The starting design was a 78-residue minibinder that lay against two neighbouring parts of phosphoribosylformylglycinamidine cyclo-ligase, an enzyme of purine biosynthesis. All structures and binding effects described here came from computational models of the complex, and none was measured.

Target sequence: FVSRIKSLVASTYTKGVVNDIGGFGGLFKPSMAMVNEPVLVASTDGVGTKLKLAFMFDRHDTVGIDLVAMSVNDIIVQGAKPLFFLDYFATGKLDIDKAEAVIRGIVEGCKDAQCALIGGETAEMPDFYADGEYDLSGVCVGMVDNDKVVDGSSIGVGDLIIGLASSGVHSNG

Starting binder sequence: RTFVEDLIELARERGYEVEVFSPEDDDVDDIIDSGEYDLVVAVNTETNKVRILGVPDTGDQRSTAKKWNAVEDAAARQ

The binder's first two strands flanked the target strand running from Asp159 to Ala165 and formed backbone hydrogen bonds with it, while nonpolar binder side chains covered its Leu160, Ile161, Ile162 and Leu164. The binder's third strand, the following loop and the third helix met a largely helical patch of the target that included Asn73, Ile76, Val77, Asp112 and Ala113. Each mutant was made from the running best, initially this design, and compared with it.

The first mutant carried A65T, in the binder's third helix, where alanine had rested against target Ala113. The predicted hold on the target was neither tighter nor looser. Threonine kept that contact, reached target Asp112 and hydrogen-bonded to target Asn73, but some contacts with target Leu164 and Ser166 were lost elsewhere. Gains and losses may have cancelled, and the mutation was not kept.

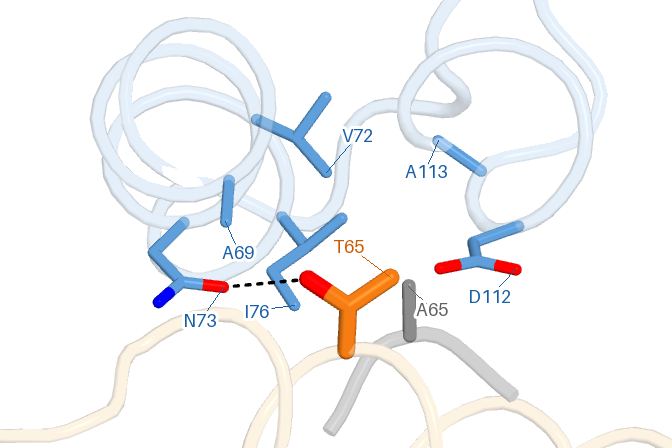
A65T near target Asn73, Asp112 and Ala113, with the old side chain in gray, the new one in orange and target residues in blue. Dashes in these pictures mark polar contacts in a single prediction; the text counts only contacts that most of the models share.

V41I altered a second-strand valine that shared backbone hydrogen bonding with target Ile162 and leaned on its side chain. When it was introduced, predicted binding improved, and the mutant became the running best. Isoleucine preserved both interactions. It retains the β-branching that suits a strand, and its extra carbon probably filled the nonpolar space beside Ile162 more completely.

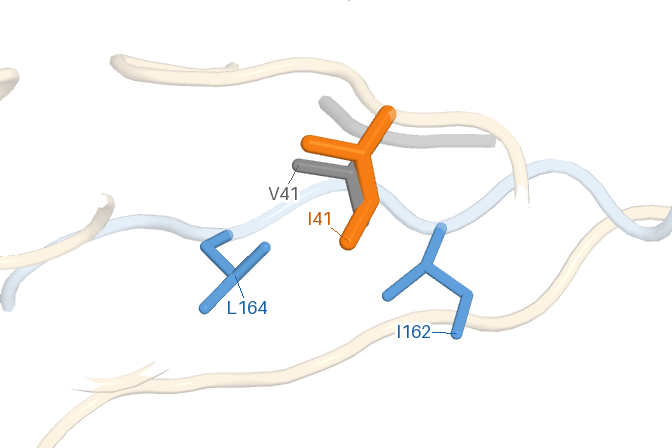
V41I beside target Ile162 and Leu164.

Next came K67I, in the third helix, where lysine lay along target Leu164 and Ala165 and hydrogen-bonded to target Ser166. Predicted affinity improved, and the mutation was carried forward. Isoleucine kept the two nonpolar contacts and gave up the hydrogen bond, while binder Ser63 formed one to Ser166. The site apparently valued the hydrocarbon part of lysine, which isoleucine supplied with less flexibility and no charge to accommodate.

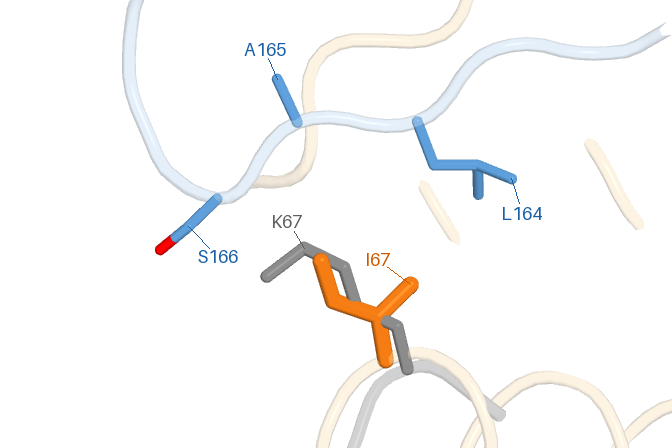
K67I with target Leu164, Ala165 and Ser166.

I52M replaced a third-strand isoleucine that sat against target Ile76 and Val77. Modelled binding was worse than that of the running best, so isoleucine stayed. Methionine reached the same two residues, but binder Trp68 lost its contact with Ile76. The longer, more flexible side chain may have disturbed its neighbour without covering any new surface.

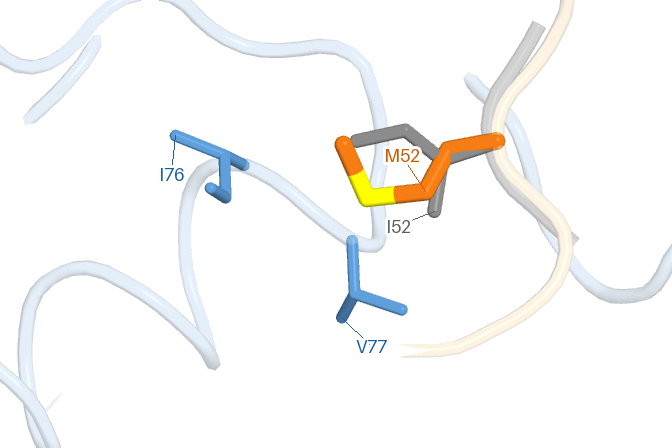
I52M against target Ile76 and Val77.

In the first strand, E17S changed a glutamate that held target Ala165 through the backbone. The binder's expected grip was about the same, and the mutation was set aside. Serine kept the strand pairing and added a hydrogen bond to the backbone of Ala165. The position seemed to contribute mainly through its main chain, which both residues could provide.

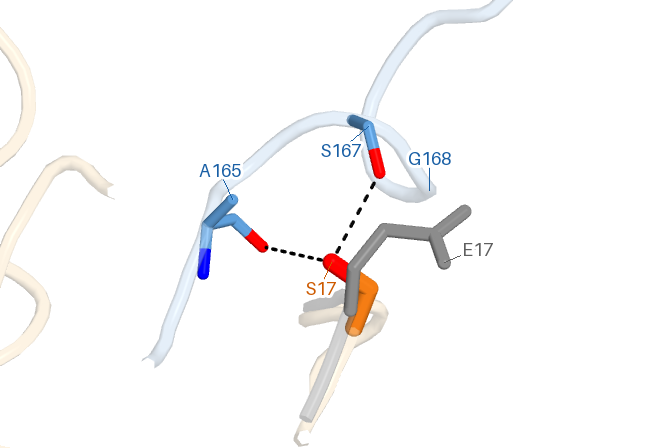
E17S near target Ala165, Ser167 and Gly168.

Y16F/E17S/A65L combined that serine with mutations of binder Tyr16, which only grazed target Ala165 and Ser166, and binder Ala65, which met target Ala113. Introducing the three weakened predicted binding, and none was kept. Phe16 reached target Leu164, Ser17 bonded as it had alone, and Leu65 spread across target Val72, Asp112 and Ala113, while binder Arg62 lost a salt bridge to target Asp66. Since E17S alone had been neutral, crowding by leucine was a plausible cause, although its effect could not be separated from that of Y16F.

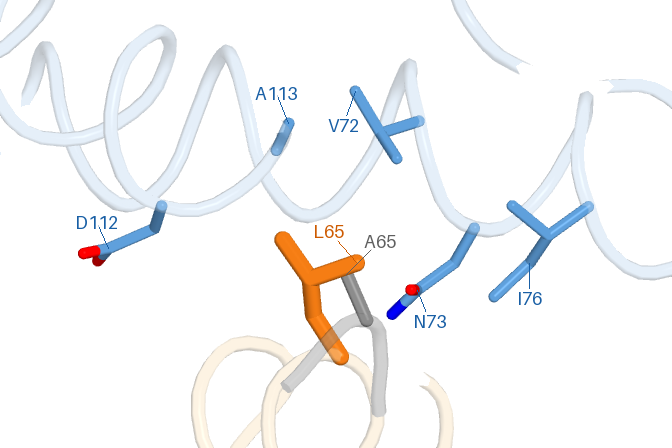
A65L among target Val72, Asn73, Ile76, Asp112 and Ala113.

L39F enlarged a second-strand leucine that met target Leu164 through both backbone and side chain. Predicted affinity was sharply reduced, and the mutation was dropped. The mutant could not be placed reliably on the target, so there were no new contacts to interpret. A rigid aromatic ring may not have fitted beside the paired strands, but this remained conjecture.

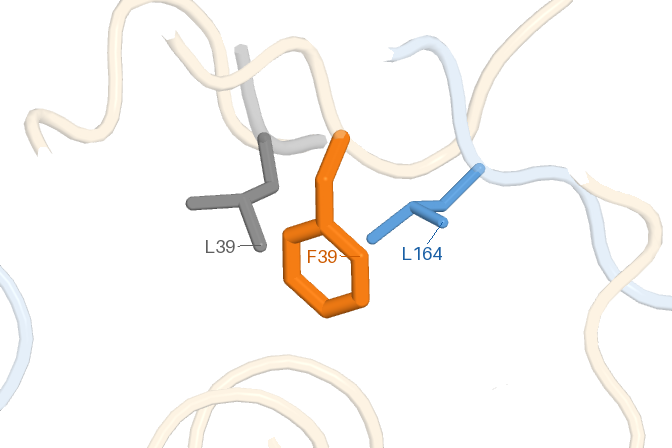
L39F next to target Leu164.

E36Q/A42G/Q61N involved binder Glu36, at the fringe of target Ala165; binder Ala42, just brushing target Ile155 and Leu160; and binder Gln61, whose backbone hydrogen-bonded to target Asn73. Computed binding fell below that of the running best, which was retained. Asn61 kept the bond and the other two positions remained marginal, but binder Asn44 lost its interactions with target Val157 and Gly158. Glycine tends to destabilise strands and could have loosened this one, though no single mutation could be blamed.

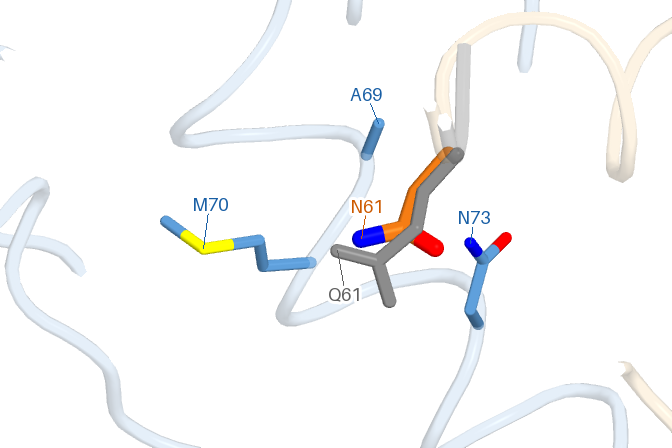
Q61N near target Ala69, Met70 and Asn73.

A65W put tryptophan in place of the alanine facing target Ala113. The modelled hold became much looser, and alanine remained. Tryptophan touched target Val72, Ile76, Pro82, Asp112 and Ala113 and hydrogen-bonded to the Asp112 backbone, yet binder Asn69, one helical turn away, lost its own bond to that backbone and its contact with target Gln114. The ring probably wedged the helix out of position, showing that a residue can touch more of the target while the interface as a whole suffers.

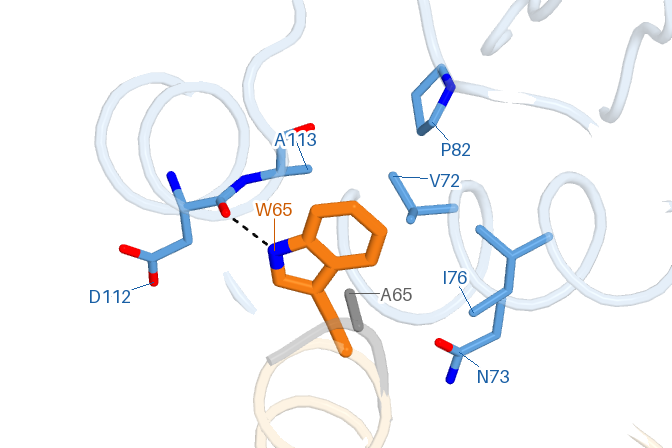
A65W surrounded by target Val72, Ile76, Pro82, Asp112 and Ala113.

Y16F/F21Y/I52P changed binder Tyr16, on the margin of target Ala165 and Ser166; binder Phe21, paired with and resting on target Ile161; and binder Ile52, against target Ile76 and Val77. With these introduced, predicted binding improved, and all three passed into the running best. Phe16 settled against Ala165, Tyr21 kept the interactions with Ile161, and Pro52 left Ile76 to lie against target Val77, Gly79 and Val150. Binder Arg62 also gained a salt bridge to target Glu108 while losing the one to target Asp66. Compact, rigid proline may have suited a site where flexible methionine had not, but the gain could be assigned only to the set.

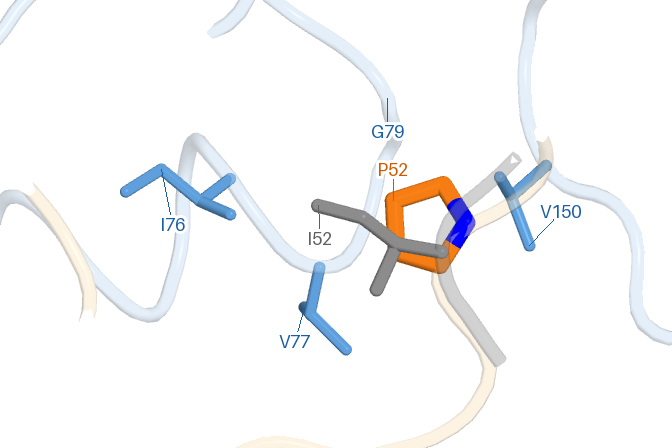
I52P with target Ile76, Val77, Gly79 and Val150.

E17K/A65R/K66D altered the charge at three binder positions: Glu17, paired with target Ala165; Ala65, against target Ala113; and Lys66, salt-bridged to target Asp112. Expected affinity was greatly reduced, and the set was discarded. Lys17 kept the backbone pairing and Arg65 met target Val72 and Ala113, but Asp66 made no lasting contact with the target. Likely causes were the replacement of a salt bridge by two like charges and the insertion of a long, charged residue at a tight site, though neither was tested alone.

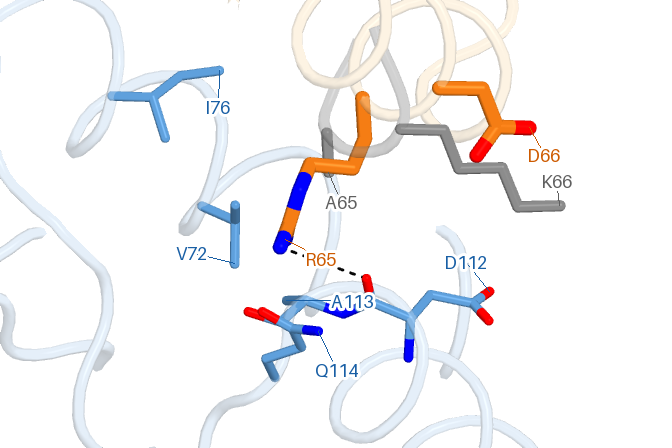
A65R and K66D near target Val72, Ile76, Asp112, Ala113 and Gln114.

T58D changed a loop threonine that had no persistent contact with the target. Predicted binding was on par with that of the running best, and the mutation was not adopted. Aspartate likewise stayed clear of the target, so its charge presumably had little to attract or repel.

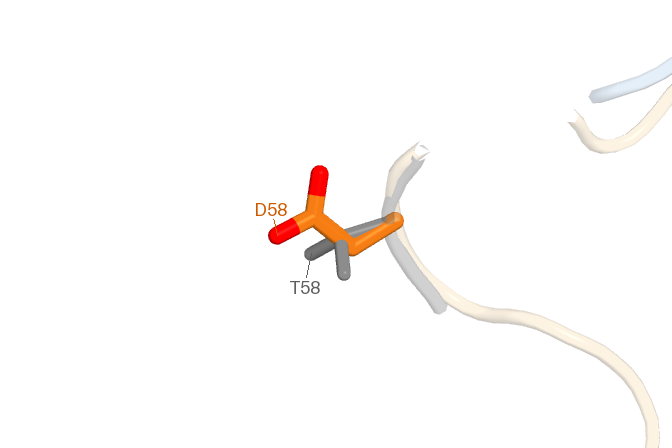
T58D, with no target residue close enough to be drawn.

V55I lengthened a loop valine lying against target Asn73 and Val77. The computed hold on the target was looser, so valine stayed. Isoleucine kept both contacts and added target Ile76, which did not explain the decline. Perhaps this space was already full, so that the substitution that had helped at binder position 41 caused crowding here.

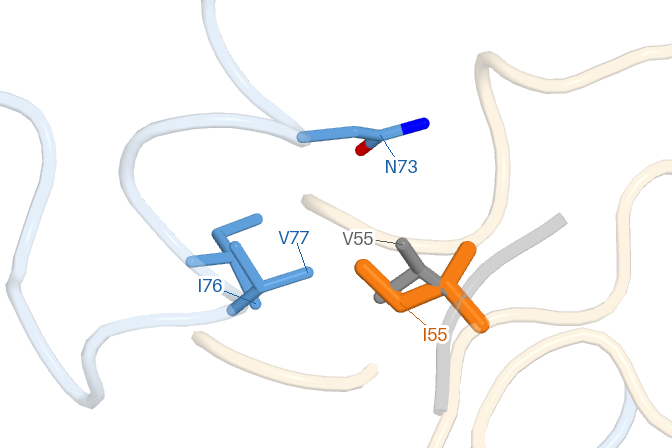
V55I against target Asn73, Ile76 and Val77.

N69M replaced the third-helix asparagine that hydrogen-bonded to the backbone of target Asp112 and touched target Gln114. Its introduction greatly weakened predicted binding, and it was rejected. Methionine lay against target Ala113 and Gln114 without forming that bond, and binder Trp68 lost its hydrogen bond to the backbone of target Ala80. Together with A65W, this suggested that the asparagine anchored the helix in a way that nonpolar contact could not replace.

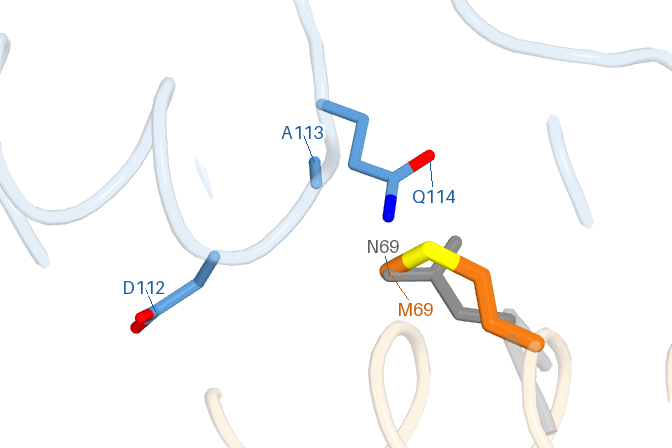
N69M beside target Asp112, Ala113 and Gln114.

Y21L/I31S/A65S changed binder Tyr21 and Ile31, both covering target Ile161, along with the alanine facing target Ala113. Modelled affinity was reduced, and the running best stood. Leu21 still met Ile161, and Ser65 added a hydrogen bond to the backbone of target Asp112. However, Ser31 and binder Val28 both came away from Ile161, and binder Pro23 left target Ile155 and Asp159. Thinning of the nonpolar cluster around Ile161 was a reasonable explanation, although the three effects were not separated.

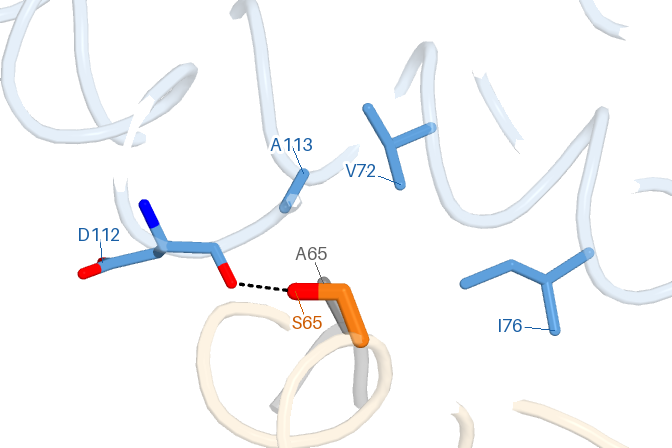
A65S near target Val72, Ile76, Asp112 and Ala113.

T45P replaced a loop threonine that hydrogen-bonded to the backbone of target Gly158 and touched target Leu160. Binding was predicted to match that of the running best, and threonine was retained. Proline, which has neither a backbone NH nor a hydroxyl, only skimmed target Gly158 and Asp159, and binder Asn44 lost its hydrogen bonds to target Val157 and Asp159. The contacts did not account for this tolerance, although bonds at the end of a strand pairing may be worth little when water can replace them.

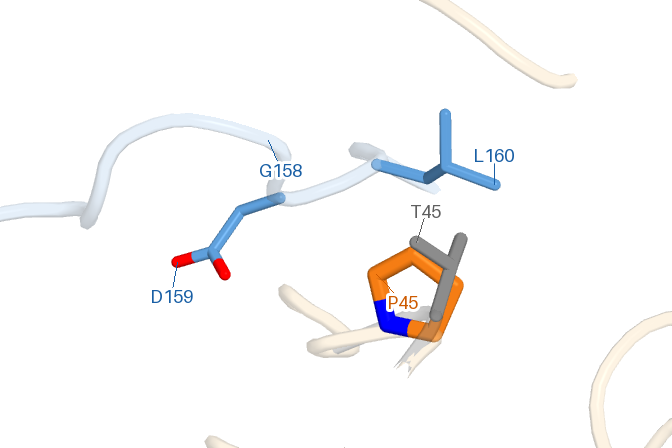
T45P near target Gly158, Asp159 and Leu160.

E72K reversed the charge of a third-helix glutamate that lay against target Lys81. The predicted hold loosened, and the mutation was not kept. The new lysine made only glancing contact with target Gly79 and Lys81, as would be expected if a favourable pairing of charges had turned into repulsion.

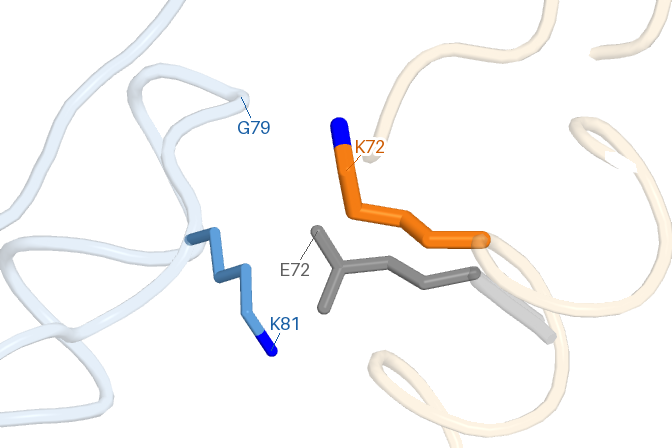
E72K near target Gly79 and Lys81.

The best design overall was therefore Y16F/F21Y/V41I/I52P/K67I. It was predicted to bind far better than the starting design, and its interface was modelled with confidence.

Final binder sequence: RTFVEDLIELARERGFEVEVYSPEDDDVDDIIDSGEYDLVIAVNTETNKVRPLGVPDTGDQRSTAKIWNAVEDAAARQ

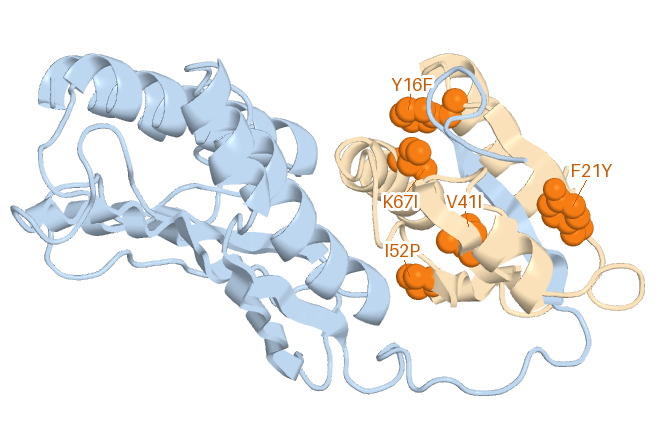
The whole final complex, with the target in pale blue, the binder in pale orange and the side chains that differ from the start as orange spheres.

Taken together, the predictions favoured a binder that paired its backbone with both edges of the target strand from Leu160 to Ala165 and covered that strand with well-fitted nonpolar side chains. The clearest gains came from isoleucine at binder positions 41 and 67, over target Ile162, Leu164 and Ala165. Leucine was preferred to phenylalanine at binder position 39, while the support for Phe16, Tyr21, Pro52 and a nonpolar residue at 31 came only from combined mutations. On the helical patch, the models favoured a small residue at binder position 65, valine at 55, a hydrogen-bonding asparagine at 69, glutamate at 72 opposite target Lys81 and, less certainly, lysine at 66 opposite target Asp112. Binder positions 17, 45 and 58 tolerated the single substitutions tried. The changes to avoid, on these predictions, were added bulk at 39, 55 or 65, methionine at 52, loss of the polar anchor at 69, and charges matching those of the facing target residues.